# Antibody side chains against a phosphopantetheine-binding protein

The target is a phosphopantetheine-binding protein from Patulibacter, possibly one domain of it. The antibody is an Fv whose heavy (HC) and light (LC) variable chains are each numbered sequentially.

Target sequence: MTPAETSPVPRTIEELRRTVGGLVGEDPDAISDDDDLVLDWALDSVRAMTFVGGLRKAGVEVTLLELTEAPTLSAWWALISARADGAR

Starting antibody, HC then LC: VH: QVQLVQSGAEVKKPGASVKVSCKASGYTFAFYNIHWVRQAPGQGLEWMGNIWPLFGLTNYAEKFKNRVTMTRDTSISTAYMELSRLRSDDTAVYYCARSEGGFKLDYWGQGTLVTVSS VL: DIVMTQSPLSLPVTPGEPASISCRSSQNLVRPKGIQYLEWYLQKPGQSPQLLIYKVSNRFSGVPDRFSGSGSGTDFTLKISRVEAEDVGVYYCFQSSRKSATFGQGTKVEIK

Here is the predicted structure of the unmutated complex.
Amino acid sequence: MTPAETSPVPRTIEELRRTVGGLVGEDPDAISDDDDLVLDWALDSVRAMTFVGGLRKAGVEVTLLELTEAPTLSAWWALISARADGAR
Amino acid sequence: QVQLVQSGAEVKKPGASVKVSCKASGYTFAFYNIHWVRQAPGQGLEWMGNIWPLFGLTNYAEKFKNRVTMTRDTSISTAYMELSRLRSDDTAVYYCARSEGGFKLDYWGQGTLVTVSS
Amino acid sequence: DIVMTQSPLSLPVTPGEPASISCRSSQNLVRPKGIQYLEWYLQKPGQSPQLLIYKVSNRFSGVPDRFSGSGSGTDFTLKISRVEAEDVGVYYCFQSSRKSATFGQGTKVEIK
């Protein structure tokens, strides 16, 4: 509980949605799973790197390139959840 | 049940600092912003700033940016607002409030009265 | 900072009658995706503020349907279709942006 509450690694797609809402400064409930986070929601590279950095410090190895190749909640969730399971 | 519980009333002299705490429960603290809002006696609400606990990122209202510091301790689900160089017109009730993505302040603390008097 | 200007600042009402509060922003609040983060809060006497309306017109959970919000751009309105005694208090409009937020001055609604 405490490590999960202080960790940037989302345990559900809804936690990821809330994190992304914070990264782009928008209502997370307005962000659809397949919206383009860069083009539709103006996610910038500084904010994306903040997220990448947080995930890596928590042992989830992702790259900025991987996140930007398919910049959607659904694609990010699939990538992160697969790599979070592997990191355990 | 979401709750925000604030520290108790403070009496300070001009020139001092005050640090108000806001302990959150009933939700995952790191993923929701905490806003600080004050209200001087008989006056309206005044937004001071917010903090995103996940990364410790803050935004401050221009009026307060040189005197306010907002921090958090995610291990105890607690946010803090410190206001320095206090003056008599800083006497107010200080509220914390939770938001989603920086918006929609859905749960509020009970408020903390800070009195600044000589 | 965006300035939020409410009108009227004092609104005495008769129970059962409608009430309307205006809020004007110094800048257009429409974001590129069309979202407007304009909210309304009620502070009842002796209480912390409570959320009524978010994103211009969405009622928060548990808020009676006699409350409605409308507007766009710089002009926004909160309406109470039939004022009840429990509706007394101070109403605030509120805007938030990615880096800052601002309350209006408040409108005191009281039974005359």

Everything below is computed: a structure prediction model supplied both the contacts and the score behind each outcome, and no assay was run.

## CDR-H2 and CDR-H1, near target Arg47 and Arg18

The first design carried one substitution, HC L57K, in CDR-H2. In the parent sequence, Leu57 made only light contact with target Arg47. The change brought a predicted loss, so the parent sequence stayed as it was. Lys57 had no steady contact with the target, probably because its positive charge is poorly suited to a place beside an arginine.

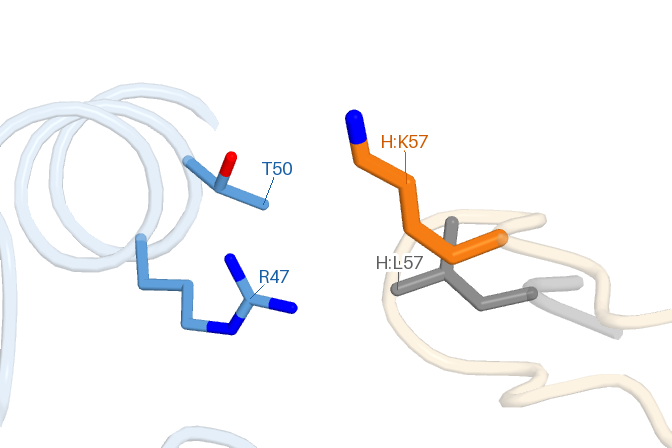
Close-up of HC L57K, with the old side chain in gray, the new one in orange, and target Arg47 and Thr50 in blue. The close-ups each come from a single predicted structure, whose polar contacts are dashed; some don't hold up in repeat predictions, and the text doesn't count them.

The next design combined HC Y32N in CDR-H1 with LC R98Q in CDR-L3. Tyr32 had hydrogen-bonded to target Arg18 and lain against it, while Arg98 had bonded to the backbone of Val24 and formed a salt bridge with Glu26. Predicted affinity was higher, and this pair became the parent sequence. Asn32 kept the hydrogen bond to Arg18. Gln98 bonded to the backbone of Val24 and Trp41 and to Glu26, and also touched Val24. A neutral amide that can both donate and accept hydrogen bonds probably suits this mix of partners, though the pair does not show which substitution mattered more.

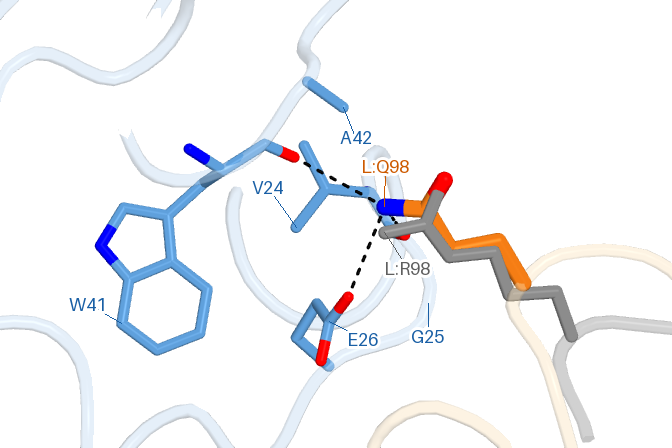
Close-up of LC R98Q, with target Val24, Gly25, Glu26, Trp41 and Ala42.

## CDR-H3 and the CDR-L1 tyrosine

HC L57K returned in the following design, now joined by HC G101F in CDR-H3. Leu57 was resting on target Arg47 and Thr50, and Gly101 shared a backbone-to-backbone hydrogen bond with Glu26. The result was a large predicted loss, and the pair was dropped. Neither new side chain could be placed reliably. L57K alone had cost less, although in an earlier parent sequence, so the bulk of Phe101 may have added to the harm.

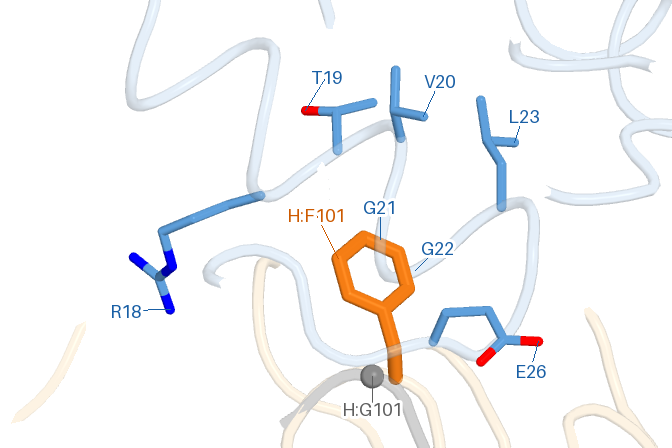
Close-up of HC G101F, the variant laid onto the earlier design's pose, with target Arg18, Thr19, Val20, Gly21, Gly22, Leu23 and Glu26.

LC Y37M, in CDR-L1, was tried alone. Tyr37 lay against target Glu26 and Asp27, hydrogen-bonding to Glu26 and to the backbone of Asp27. Predicted affinity was much lower, and the tyrosine was kept. The model gave Met37 no dependable position. Methionine's side chain lacks the hydroxyl needed to replace those hydrogen bonds, which likely explains much of the drop.

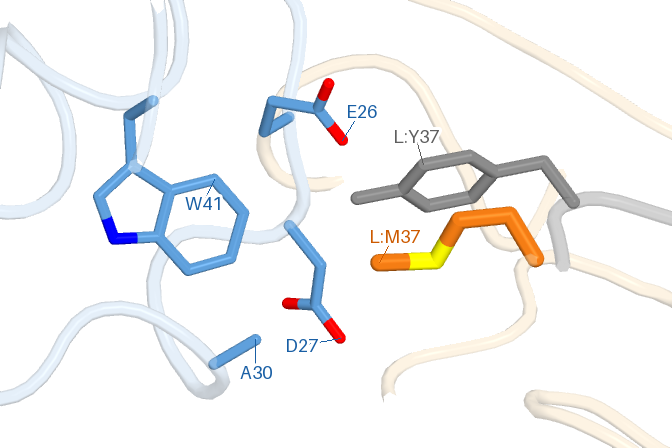
Close-up of LC Y37M, with target Glu26, Asp27, Ala30 and Trp41.

## The Pro8 contact, CDR-L3 and the CDR-H1 aromatic

HC L54V and LC Q98N were made together. In CDR-H2, Leu54 covered target Pro8; in CDR-L3, Gln98 held the hydrogen bonds described above. This was a predicted loss, and neither substitution was carried forward. Val54 still met Pro8, whereas Asn98 kept only slight contact with Val24, Gly25 and Arg47. LC Lys33 also lost a salt bridge with target Asp35. Asparagine's shorter side chain may reach these partners less well, but the pair leaves the blame unsettled.

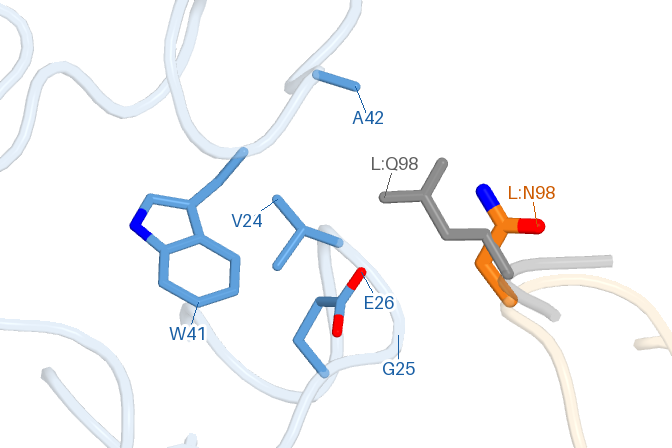
Close-up of LC Q98N, with target Val24, Gly25, Glu26, Trp41 and Ala42.

HC F31W in CDR-H1 was paired with LC Y37K. Phe31 sat against target Thr6 and Arg18, and Tyr37 still bridged Glu26 and Asp27. The parent sequence held its place, since the pair gave a predicted loss. Trp31 hydrogen-bonded to the backbone of Glu5 and touched Glu15, Arg18 and Thr19. Lys37 formed a salt bridge with Glu26 and bonded to the backbone of Gly25, but its contacts with Asp27 were gone, as was LC Gln98's bond to Glu26. Charge alone may not replace what the tyrosine provides.

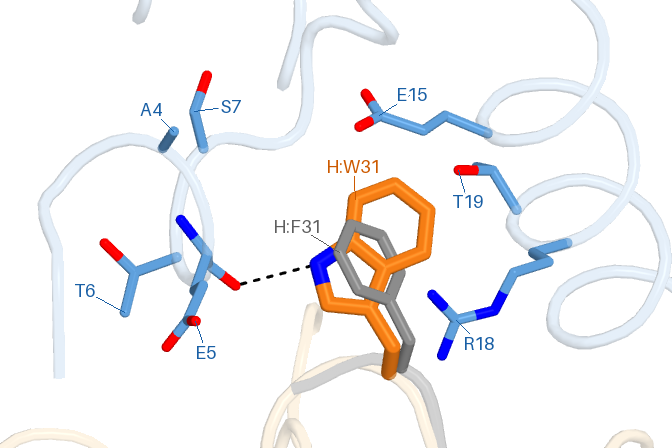
Close-up of HC F31W, with target Ala4, Glu5, Thr6, Ser7, Glu15, Arg18 and Thr19.

Two HC substitutions came next, F31D and L54Y. Phe31 was in contact with target Thr6 and Arg18, and Leu54 with Pro8. Predicted affinity was lower, so both original residues remained. Tyr54 stayed on Pro8 and added hydrogen bonds to the backbone of Ser7 and Pro8, while Asp31 had only a glancing contact with Thr6. The loss of the aromatic surface at position 31 is a plausible cost, though not an isolated one.

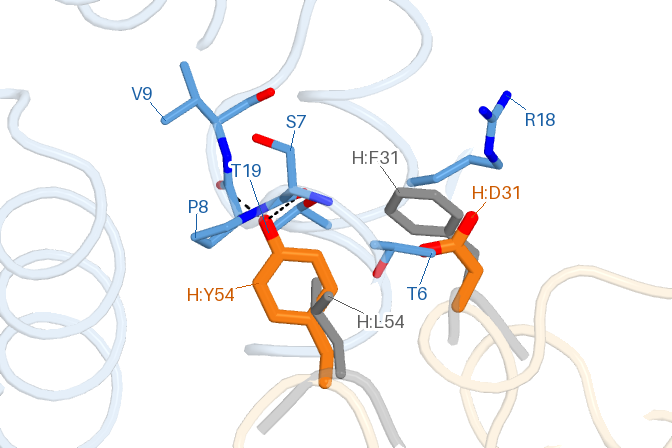
Close-up of HC L54Y and HC F31D, with target Thr6, Ser7, Pro8, Val9, Arg18 and Thr19.

HC L54K and HC N59D then altered CDR-H2 together. Leu54 again started on target Pro8, and Asn59 had only slight contact with Arg47. The prediction was essentially unchanged, and the pair was not adopted. Lys54 touched Pro8 and Thr19, and Asp59 formed a salt bridge with Arg47. Elsewhere, LC Lys33 lost its contact with Asp40, and LC Gln98 its bond to Glu26. These losses may have offset the new charge pairing.

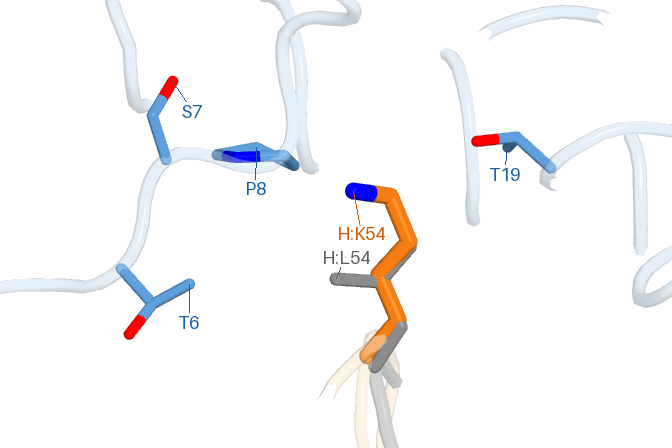
Close-up of HC L54K, with target Thr6, Ser7, Pro8 and Thr19.

## CDR-L1 around target Glu26 and Asp27

HC A30T in CDR-H1 was combined with a second trial of LC Y37M. Ala30 touched target Thr6, and Tyr37 kept its bonds to Glu26 and the Asp27 backbone. There was a large predicted loss, and the parent sequence stood. Neither replacement had a reliable position. Y37M alone had already brought a large loss in this same parent sequence, so it probably accounts for much of this one; the effect of A30T remained open.

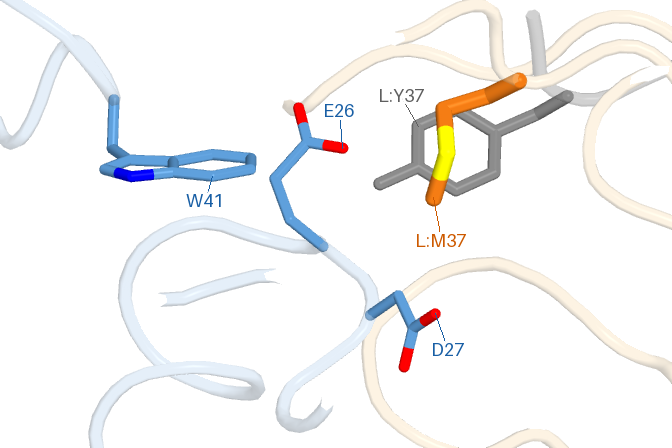
Close-up of LC Y37M, with target Glu26, Asp27 and Trp41.

HC N59F and LC R31S were introduced together. Asn59 grazed target Arg47, while Arg31, in CDR-L1, formed a salt bridge with Glu26. Predicted affinity fell sharply, and the pair was set aside. Phe59 gained fuller contact with Arg47, but Ser31 had no steady contact, and LC Gln98 lost its bond to Glu26. Removing a positive charge from beside this acidic residue is a likely part of the cost.

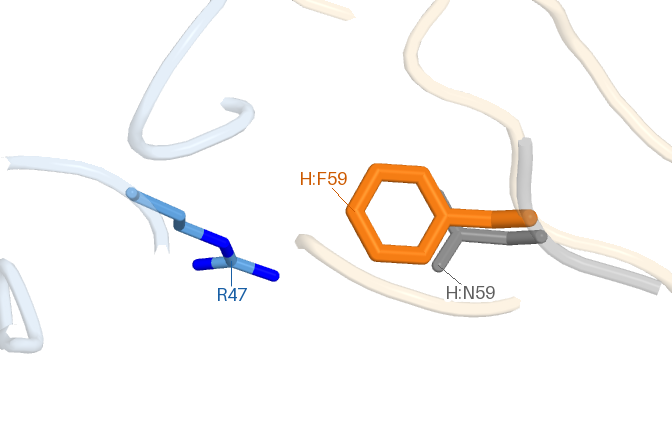
Close-up of HC N59F, with target Arg47.

In the design with HC F31N and LC Y37R, the old residues were again Phe31, on target Thr6 and Arg18, and Tyr37, on Glu26 and Asp27. It suffered a large predicted loss and went no further. Asn31 met Arg18 only lightly. Arg37 formed a salt bridge with Glu26 and bonded to the backbone of Gly25, yet nothing replaced Tyr37's contacts with Asp27. As with lysine, a positive charge here seems a poor substitute for tyrosine.

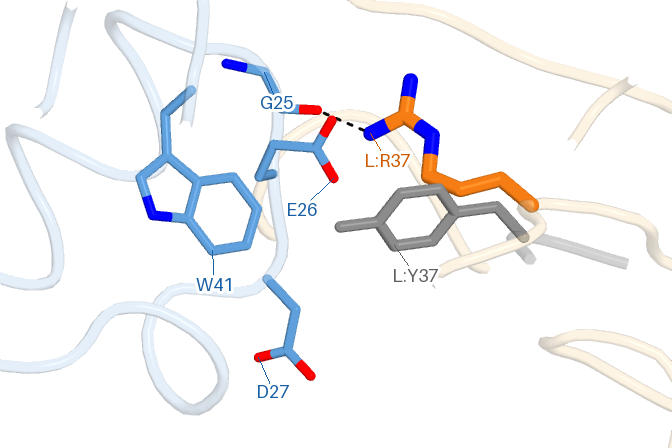
Close-up of LC Y37R, with target Gly25, Glu26, Asp27 and Trp41.

## The Trp41 edge and the CDR-H2 phenylalanine

HC A30T appeared again, this time with LC P32R in CDR-L1. Ala30 touched target Thr6, and Pro32 had slight contact with Asp40. The pair earned a predicted gain and was carried into the parent sequence. Thr30 made light contact with Glu5 and Thr6, while Arg32 lay against Trp41 and Ala42. LC Gln98 also gained a hydrogen bond to the backbone of Leu23. Arginine's longer side chain probably offers Trp41 more surface than proline did, but credit cannot be divided between the two substitutions.

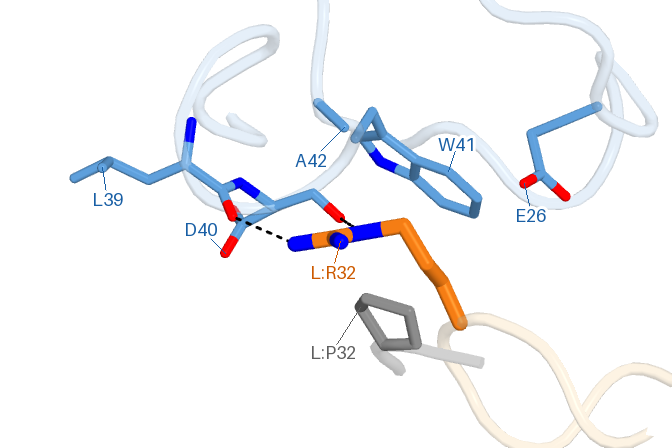
Close-up of LC P32R, with target Glu26, Leu39, Asp40, Trp41 and Ala42.

HC F55V and LC K33I followed. Phe55, in CDR-H2, contacted target Pro8, Thr50 and Phe51; Lys33, in CDR-L1, contacted Asp40 and Trp41. A large predicted loss left both original residues in place. The model could not position either new side chain with confidence. Valine offers less surface and no aromatic ring, and isoleucine has no charge to set against Asp40; either could have contributed.

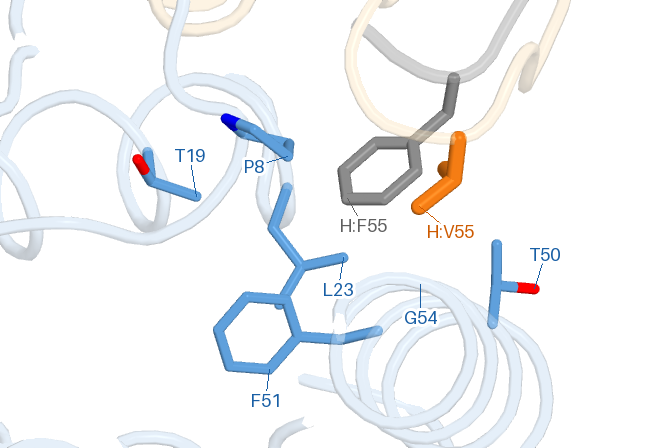
Close-up of HC F55V, with target Pro8, Thr19, Leu23, Thr50, Phe51 and Gly54.

## CDR-H3, the Trp41 contact and the CDR-H2 tryptophan

HC G101S was a single substitution in CDR-H3, where Gly101 had slight contact with target Gly25 and Glu26. Predicted affinity was higher, and Ser101 joined the parent sequence. Its side chain hydrogen-bonded to the backbone of Gly22 and Glu26. A small polar group probably adds these bonds without demanding much room.

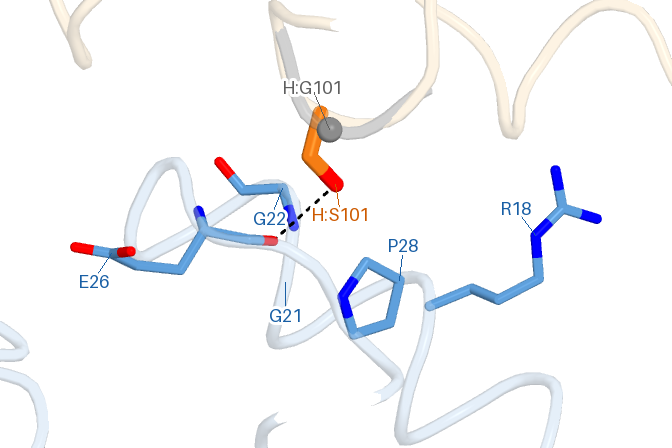
Close-up of HC G101S, with target Arg18, Gly21, Gly22, Glu26 and Pro28.

LC I35T and LC Y37L changed two CDR-L1 residues at once. Ile35 rested on target Trp41, and Tyr37 on Glu26 and Asp27. The outcome was a large predicted loss, and both were rejected. Thr35 and Leu37 each kept only marginal contacts, Thr35 with Glu26 and Ala30, and Leu37 with Gly25 and Glu26. The likely costs are less greasy surface against Trp41 and no hydroxyl at position 37.

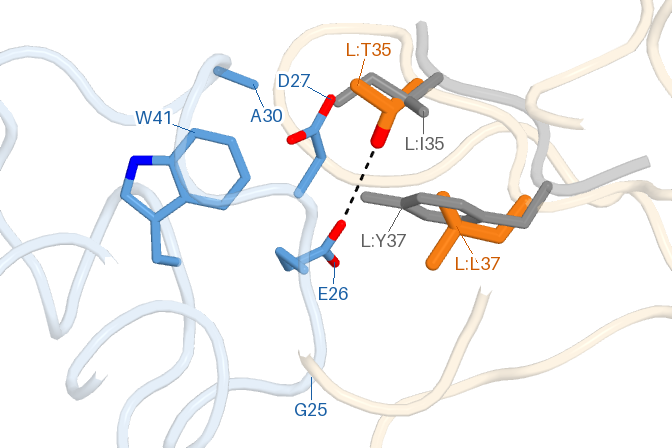
Close-up of LC Y37L and LC I35T, with target Gly25, Glu26, Asp27, Ala30 and Trp41.

HC W52V, in CDR-H2, replaced a tryptophan that covered target Thr19, Gly22 and Leu23. It gave a predicted loss, so Trp52 was retained. Val52 reached only Gly22. HC Phe55 picked up contacts with Thr19 and Leu23, but HC Asn32 lost its hydrogen bond to Arg18. The smaller side chain probably leaves too much of this surface uncovered.

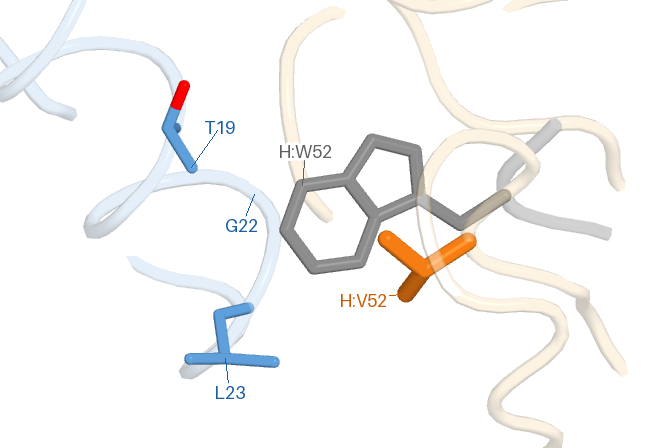
Close-up of HC W52V, with target Thr19, Gly22 and Leu23.

## The final design

The best design was the parent sequence that had gained HC G101S. It carries HC A30T, Y32N and G101S with LC P32R and R98Q, and its predicted gain over the starting antibody is large.

Final antibody, HC then LC: VH: QVQLVQSGAEVKKPGASVKVSCKASGYTFTFNNIHWVRQAPGQGLEWMGNIWPLFGLTNYAEKFKNRVTMTRDTSISTAYMELSRLRSDDTAVYYCARSESGFKLDYWGQGTLVTVSS VL: DIVMTQSPLSLPVTPGEPASISCRSSQNLVRRKGIQYLEWYLQKPGQSPQLLIYKVSNRFSGVPDRFSGSGSGTDFTLKISRVEAEDVGVYYCFQSSQKSATFGQGTKVEIK

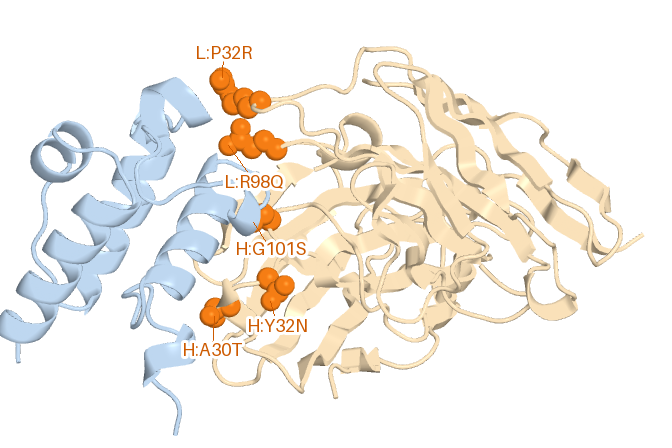
The whole final complex, with the target in pale blue, the binder in pale orange, and the side chains that differ from the start as orange spheres.

## What this target wants from a binder

The predictions favor a tyrosine at LC 37, where it can both touch and hydrogen-bond to target Glu26 and Asp27. Methionine alone was costly there, and lysine, arginine and leucine all appeared in losing pairs. Around it, positive side chains suit the acidic surface: LC Arg31 faces Glu26, LC Lys33 faces Asp35, and LC Lys55 faces Asp27. The losses at 31 and 33 came in pairs, and Lys55 was never varied.

On the heavy chain, large aromatic residues appear to carry much of the contact. The evidence is clearest for Trp52, which was tested alone; for Phe31 and Phe55 it comes only from pairs. Position 54, over target Pro8, may be more tolerant, since lysine there, alongside N59D, left the prediction unchanged. A positive charge at HC 57, near target Arg47, is best avoided.

HC 101 favors a small polar residue: serine helped on its own, while phenylalanine came with a large loss in a pair. Glutamine at LC 98 and arginine at LC 32, against Trp41, both belong to the best design, but each arrived with a partner, so their separate value remains unproven even within the predictions.